# Nanobody substitutions against an HTH marR-type domain-containing protein

The target is an HTH marR-type domain-containing protein from Bacillales.

Target sequence: MLNTYIKECLYFTANRLSRVITKMAEDEFAASGLSPTYAYLLMAVYEKEGISQKELGEILHLQPSTVTRLVEKLAVKGLVYNRVEGRMSLIYTTDKGKALEKVIHECWMNLRSRYGAILGHAEGDELSLRLYEVSDQLENKD

Starting nanobody, numbered sequentially along the chain: QVQLVESGGGLVQPGRSLRLSCAASGYTFSEHEYAWYRQAPGKQRELVASINHKDFPYYADSVKGRFTISRDNGKNTVYLQMNSLKPEDTAVYYCNVIGTDYWGQGTQVTVSS

The two are predicted to dock like this:
Amino acid sequence: MLNTYIKECLYFTANRLSRVITKMAEDEFAASGLSPTYAYLLMAVYEKEGISQKELGEILHLQPSTVTRLVEKLAVKGLVYNRVEGRMSLIYTTDKGKALEKVIHECWMNLRSRYGAILGHAEGDELSLRLYEVSDQLENKD
Amino acid sequence: QVQLVESGGGLVQPGRSLRLSCAASGYTFSEHEYAWYRQAPGKQRELVASINHKDFPYYADSVKGRFTISRDNGKNTVYLQMNSLKPEDTAVYYCNVIGTDYWGQGTQVTVSS
């Protein structure tokens, strides 16, 4: 009876997985000096210098208030700056922020390699993609 | 639709070098990350090296300083230069597009005296 509730519902299994993978991510991203959440925001800016805060929220699947707080924290750390162009706040990396790009990519690869060694590398990639697709389906059906 | 073809494997003595190539077709080569994996008999496939779309390399600890990954976007090819080869490097080496189920057929590397 209790095993059914624990094992057969996405609420429990997804939240448990989230806690496990978050711990691993925190360990691996420590070398960047950033938590994984801040590192992912920088990764998005590296891919598009001048990305808007709206685009950041869409790509990272974050609420606007969350994006604002993260951008402000990174700006205080001297890693990003913004420019206002018309109605848009556009986000750019500083030289200090850009200098972290290689380390952040290495942290990301270390994380993937760590769980890939446990699950199987192809299996880990398939699970990651499936979780993204399921999240997209559940969000967009409402 | 995507094809990955590895080449350059062979039998070599310890301390020698090999260069593997992975030719990619049917894909926008420059936009993707590529990885080399290897699998020895009876062992799990393991990541060896990768290179992203900005030419940032990654290396497993076991190969750092000995192997160099590179890419040539003009030839749609990823390379793995393997120097100072050891018997422990003996494996089938596979090319992969990171995040996908696209794998090459593999090329055998055997390091023995």
């Amino acid at each position: 009876m209790l095993n059914t509730y624990i094992k057969e519902c996405l609420y429990f299994t997804a939240n448990r997985l989230s806690r496990v993978i978050t711990k691993m991510a925190e360990d691996e991203f420590a070398a960047s000096g950033l938590s994984p959440t801040y590192a992912y925001l920088l990764m998005a800016v590296y891919e598009k210098e001048g990305i808007s805060q709206k685009e950041l929220g869409e790509i990272l699947h974050l609420q606007p208030s969350t994006v604002t707080r993260l951008v402000e924290k990174l700006a205080v750390k001297g890693l990003v700056y913004n420019r206002v162009e018309g109605r848009m706040s556009l986000i750019y990396t500083t030289d200090k922020g850009k200098a972290l790009e290689k380390v952040i990519h290495e942290c990301w690869m270390n994380l993937r390699s760590r769980y890939g060694a446990i699950l199987g590398h192809a299996e880990g990639d398939e699970l990651s993609l499936r979780l993204y697709e399921v999240s997209d389906q559940l969000e967009n059906k409402d | 639709q995507v094809q990955l073809v590895e080449s350059g494997g062979g039998l070599v003595q310890p301390g020698r070098s090999l260069r593997l190539s992975c030719a990619a077709s049917g894909y926008t080569f420059s936009e993707h990350e590529y990885a080399w994996y290897r699998q020895a008999p009876g062992k799990q496939r393991e990541l060896v090296a990768s290179i992203n779309h900005k030419d940032f390399p990654y290396y497993a600890d076991s190969v750092k300083g000995r192997f160099t990954i590179s890419r040539d976007n003009g030839k749609n090819t990823v390379y793995l230069q393997m120097n100072s080869l050891k018997p422990e490097d003996t494996a089938v080496y596979y090319c992969n597009v990171i995040g996908t189920d696209y794998w090459g057929q593999g090329t055998q590397v055997t390091v023995s005296s």

All structures and binding effects described here are computed, and none is measured.

## Trial 1: G99K + D101N

Each trial is compared with the reference, the best design so far. In the binder's CDR3, G99 grazes target R112 and D125, while D101 lies near the like-charged target E126. The pair is computed to be unfavorable and gives no reliable pose. A lysine beside target R112 may bring repulsion and crowding, though either substitution could be responsible.

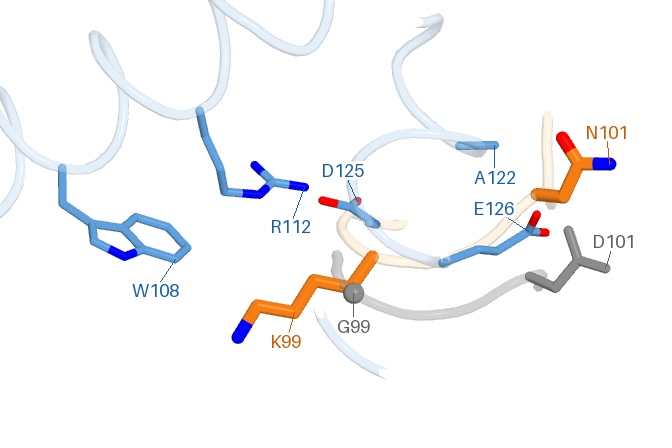
G99K + D101N near target R112, D125 and E126, with old side chains gray, new ones orange and target residues blue. Here and below, any dashes link polar atoms that lie close in one sampled model; the text follows the consensus of the predictions, so the two can differ.

## Trial 2: N52F + T100R

Binder N52, in CDR2, rests against target H105, and T100, in CDR3, brushes target D125. This combination is computed to be strongly unfavorable. The variant cannot be placed with confidence, perhaps because a phenyl ring needs more room than H105 leaves.

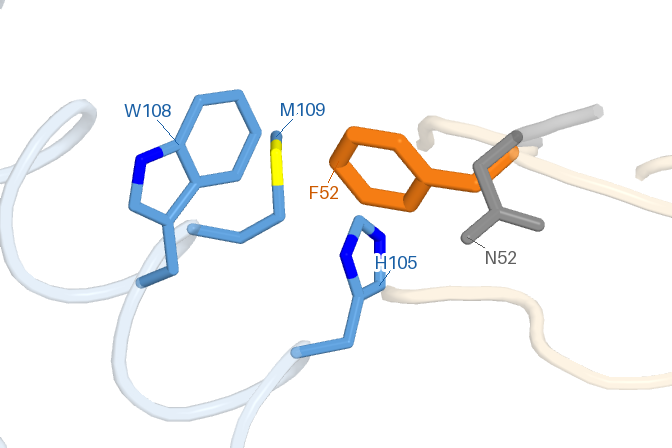
N52F laid onto the earlier design's pose, with target H105, W108 and M109.

## Trial 3: S50Q + Y58L

In the binder's CDR2, S50 makes marginal contact with target M109. Y58 lies across target E106, M109 and N110 and hydrogen-bonds to N110. The computed effect is very unfavorable, with no dependable pose. Leucine has neither tyrosine's flat face nor its hydrogen-bonding group, and the longer glutamine may also crowd M109.

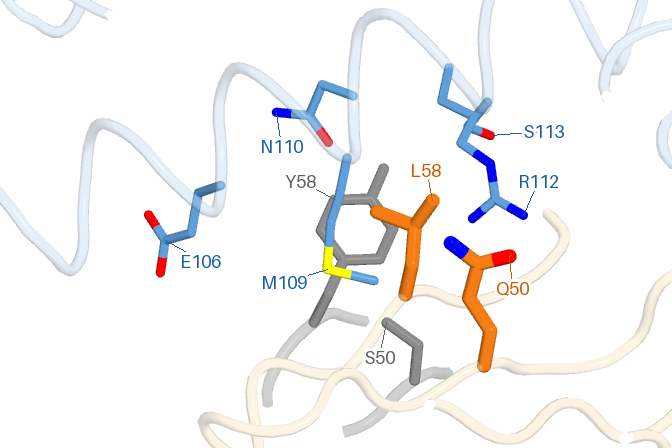
S50Q + Y58L beside target E106, M109 and N110.

## Trial 4: F56Q + Y58N

Both CDR2 aromatics become amides. Binder F56 covers target E101, K102 and H105, while Y58 covers target E106, M109 and N110. The exchange is computed to be highly unfavorable, and the binding mode becomes uncertain. Polar amides probably cannot replace the broad packing of rings along this helix.

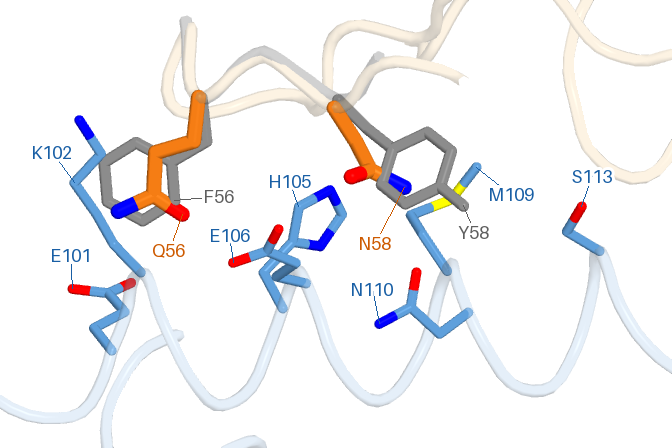
F56Q + Y58N laid onto the earlier design's pose, along target E101, H105, M109 and N110.

## Trial 5: S50F + F56L

A ring is added at binder S50, on the edge of target M109, and removed at F56, which lies against target E101, K102 and H105. Together these are computed to be strongly unfavorable. No convincing pose emerges, which could reflect excess bulk at 50, lost ring packing at 56, or both.

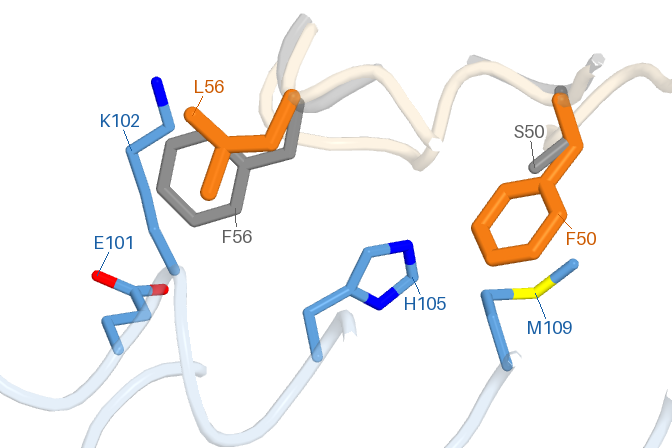
S50F + F56L laid onto the earlier design's pose, with target E101, K102, H105 and M109.

## Trial 6: E33F + I98F

Binder E33, in CDR1, hydrogen-bonds to target H105, and I98, in CDR3, sits against target M109. Phenylalanine at both sites is computed to be unfavorable, leaving the pose unresolved. F33 cannot form the hydrogen bond, and either ring may be too large for its site.

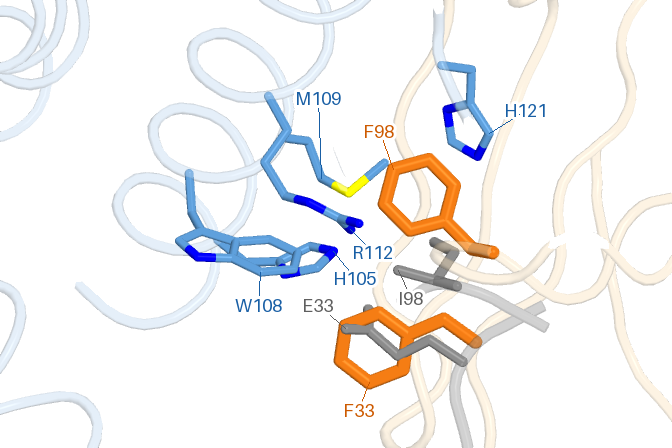
E33F + I98F near target H105, W108 and M109.

## Trial 7: Y58W + G99I

Binder Y58 packs against target E106, M109 and N110, with a hydrogen bond to N110, while G99 skims target R112 and D125. The pair is computed to be about neutral, so the reference stays.

W58 keeps the hydrogen bond and the E106 and M109 packing, and reaches target S113. I99 only grazes D125. Elsewhere, binder L47 meets target H121, and binder E33 loses its hydrogen bond to target H105. Tryptophan appears to fit, and gains and losses may cancel.

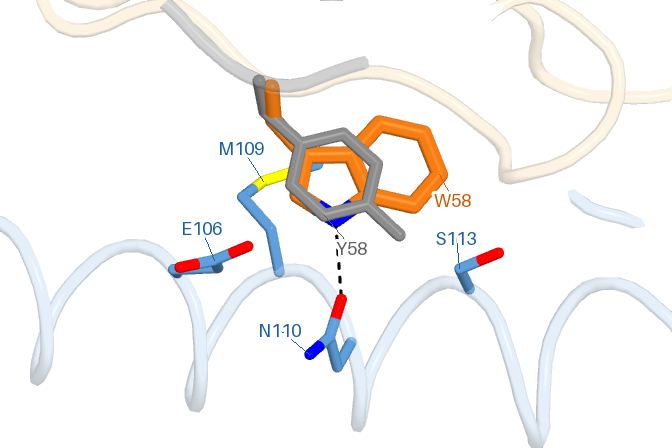
Y58W with target E106, M109, N110 and S113.

## Trial 8: N52S + D55G

In the binder's CDR2, N52 leans on target H105, and D55 has no lasting target contact. This pair is computed to be favorable and is carried into the new reference.

S52 still touches H105, G55 remains out of contact, and binder K54 gains a salt bridge to target E47. Serine may fit more easily beside the histidine, while glycine may relax the loop and removes a negative charge near an acidic surface. This trial cannot separate those effects.

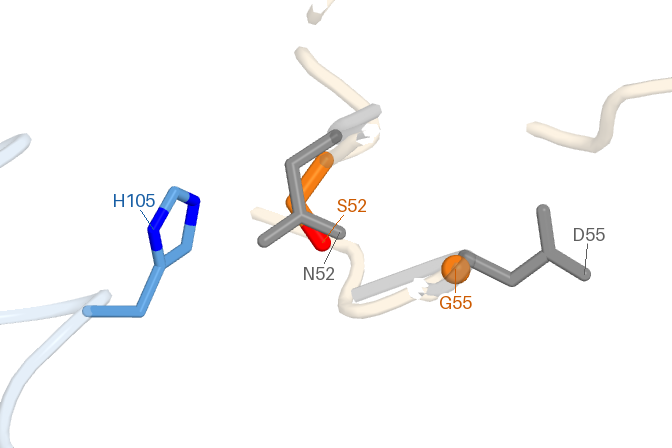
N52S + D55G with target H105.

## Trial 9: E33Y

Binder E33, the hydrogen-bond partner of target H105, is changed alone. Tyrosine here is computed to be very unfavorable and yields no trustworthy pose. Trial 7 loses the same hydrogen bond at no net cost, so ring bulk or the missing negative charge may matter more, which would also fit F33 in trial 6.

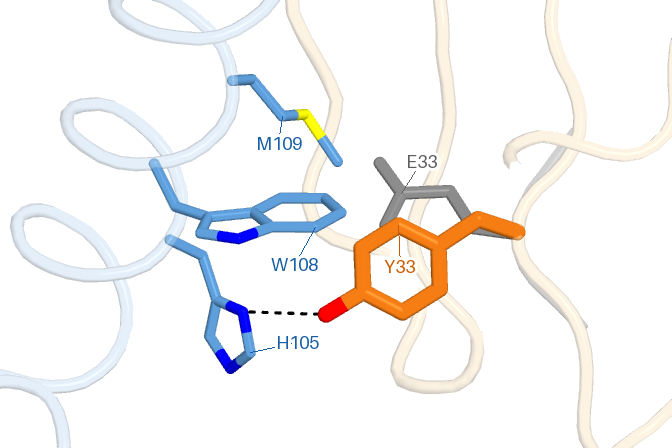
E33Y beside target H105, W108 and M109.

## Trial 10: S52H + F56K

In the reference, binder S52 contacts target H105, and F56 packs against target E101 and K102. The substitutions are computed to be highly unfavorable, with no settled placement on the target. Histidine may crowd H105, while lysine gives up the ring and puts positive charge near target K102.

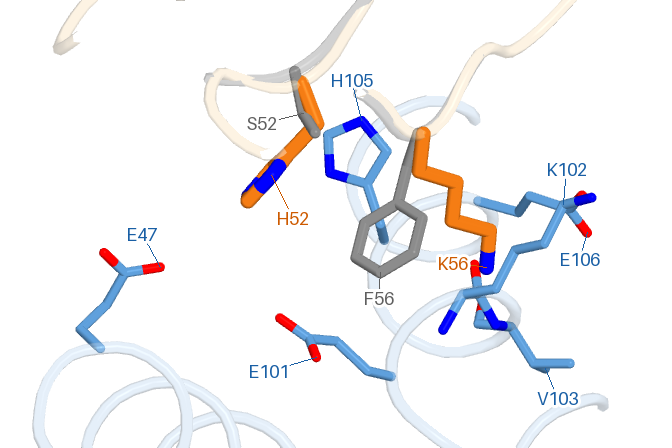
S52H + F56K laid onto the earlier design's pose, with target E101, K102 and H105.

## Trial 11: Y58W + I98L

Binder Y58 spans target E106, M109 and N110 and hydrogen-bonds to N110, while I98 rests on target W108 and M109. The result is computed to be favorable, and both substitutions enter the reference.

W58 again reaches target S113 and keeps the N110 hydrogen bond. L98 retains W108 and M109 and adds target R112. Binder K64 regains a salt bridge to target E106, while the backbone of binder G99 loses a hydrogen bond to target D125. Wider packing around M109 is a plausible reason, but neither substitution is tested alone.

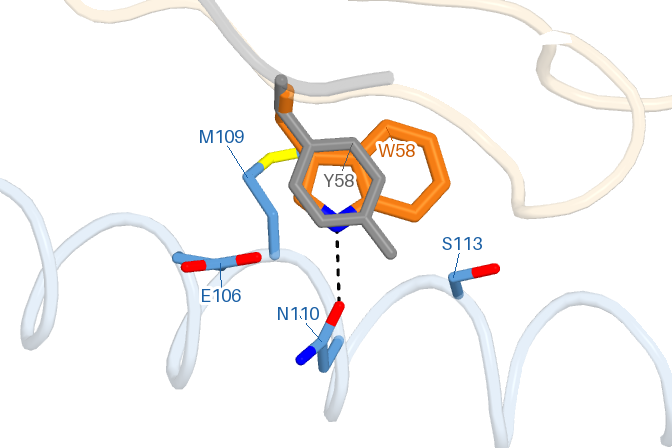
Y58W against target E106, M109, N110 and S113.

## Trial 12: S52H + W58L

Binder S52 adjoins target H105, and W58 covers target E106, M109 and S113 while hydrogen-bonding to target N110. Changing both is computed to be strongly unfavorable, and no reliable pose remains. Each new residue also appears in an earlier unfavorable pair, consistent with crowding at 52, a need for a ring at 58, or both.

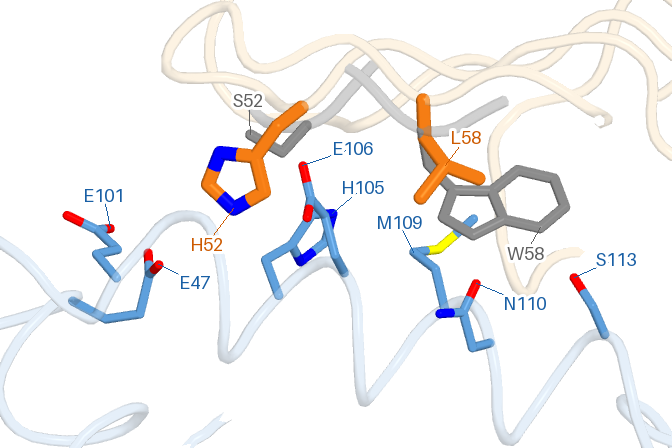
S52H + W58L near target H105, M109 and N110.

## Trial 13: P57A

Binder P57 sits between F56 and W58 and has no steady target contact. Alanine is computed to be unfavorable. A57 is also out of contact, but the salt bridge from binder K64 to target E106 disappears, and binder L47 touches target H121. Proline's rigid backbone may help hold the neighboring rings in position.

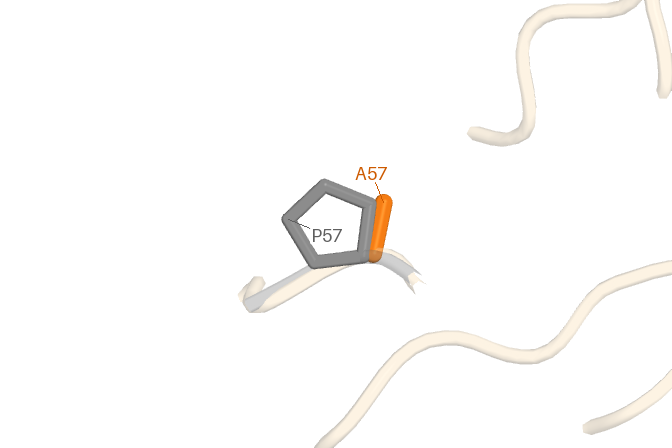
P57A, with no target residue close enough to be drawn.

## Trial 14: D101S

Binder D101, in CDR3, makes no persistent target contact in the reference. Serine is computed to be favorable and is carried forward.

S101 makes no contact either, so contacts do not explain the gain. D101 lies near target E126 in the starting design, and removing its charge may ease longer-range repulsion. If so, the result of trial 1, which also removes this charge, may owe more to G99K.

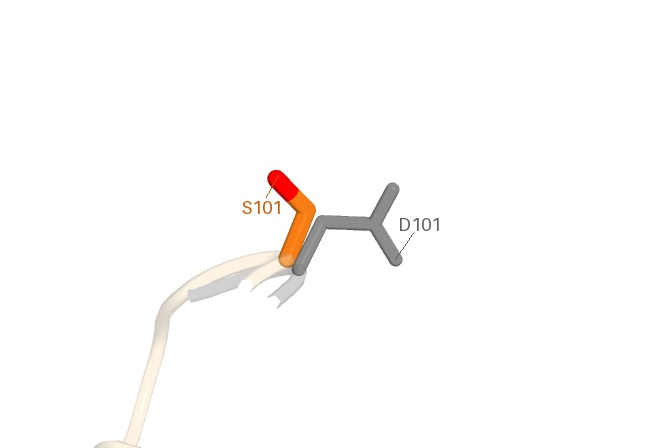
D101S, with no target residue near enough to be shown.

## Trial 15: S52N

Binder S52, against target H105, reverts to the starting asparagine. The reversion is computed to be unfavorable. N52 still touches H105, but binder E33 no longer packs against it. The larger side chain may disturb how the two share the histidine, suggesting that serine contributes to the gain in trial 8.

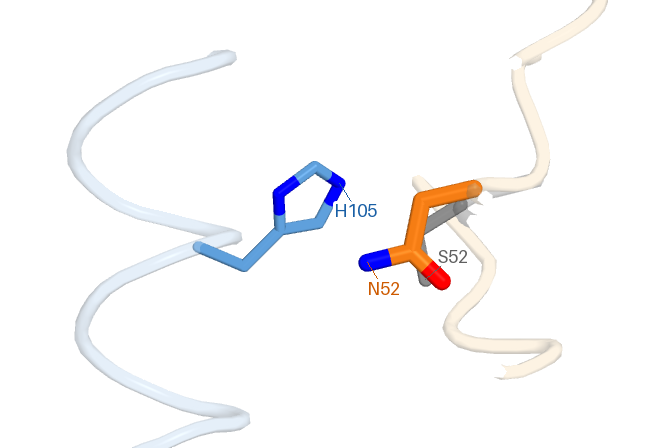
S52N next to target H105.

## Trial 16: F56Y + W58Y

Binder F56 lies on target E101, K102 and H105. W58 lies on target E106, M109 and S113 and hydrogen-bonds to target N110. Tyrosine at both positions is computed to be very unfavorable.

Y56 keeps its packing and adds a hydrogen bond to E101. Y58 keeps its hydrogen bond and packs on N110 in place of S113. These contacts do not explain so large a loss. Burying the new hydroxyl may be costly, or the smaller ring at 58 may fit less well.

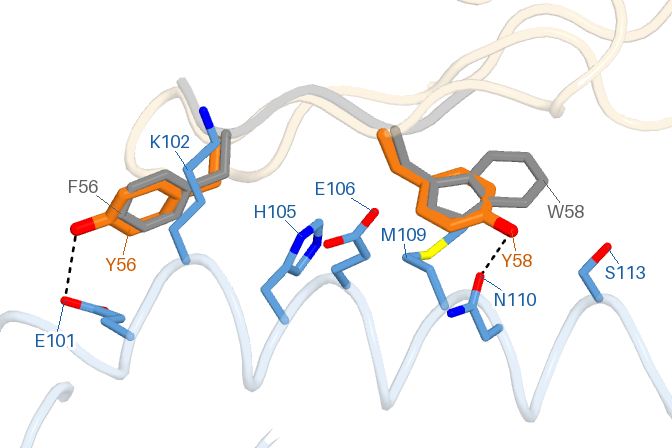
F56Y + W58Y along target E101, H105, M109, N110 and S113.

## The resulting design

The best design is the variant from trial 14, carrying N52S + D55G + Y58W + I98L + D101S. It is computed to be far more favorable than the start, with moderate confidence in the predicted interface.

Final sequence: QVQLVESGGGLVQPGRSLRLSCAASGYTFSEHEYAWYRQAPGKQRELVASISHKGFPWYADSVKGRFTISRDNGKNTVYLQMNSLKPEDTAVYYCNVLGTSYWGQGTQVTVSS

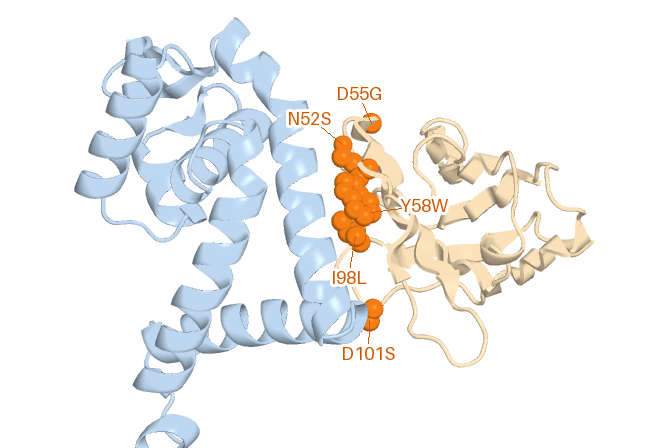
The whole final complex, with the target pale blue, the binder pale orange and side chains that differ from the start as orange spheres.

## What this target wants from a binder

The predictions favor a binder whose CDR2 lies along the target helix from E101 to S113. Binder F56 supplies a nonpolar ring over target E101, K102 and H105. Position 58 suits a ring that can hydrogen-bond to target N110, with tryptophan in the best design. An aliphatic side chain at binder 98, here leucine, covers target W108, M109 and R112.

Beside target H105, the predictions favor glutamate at binder 33 and a small serine at 52. Binder H53 hydrogen-bonds to target E47, and K54 pairs with target E101 and hydrogen-bonds to the backbone of target Y46. Binder framework Y37 rests on target H121. These last positions are never varied, so their importance is untested. Away from direct contact, proline is preferred to alanine at binder 57, and serine to aspartate at 101.

The predictions argue against an aromatic at binder 33, bulk at 50 or 52, replacing F56, and losing the ring at 58. Apart from E33Y and S52N, those warnings rest on paired substitutions, so each individual cost is uncertain.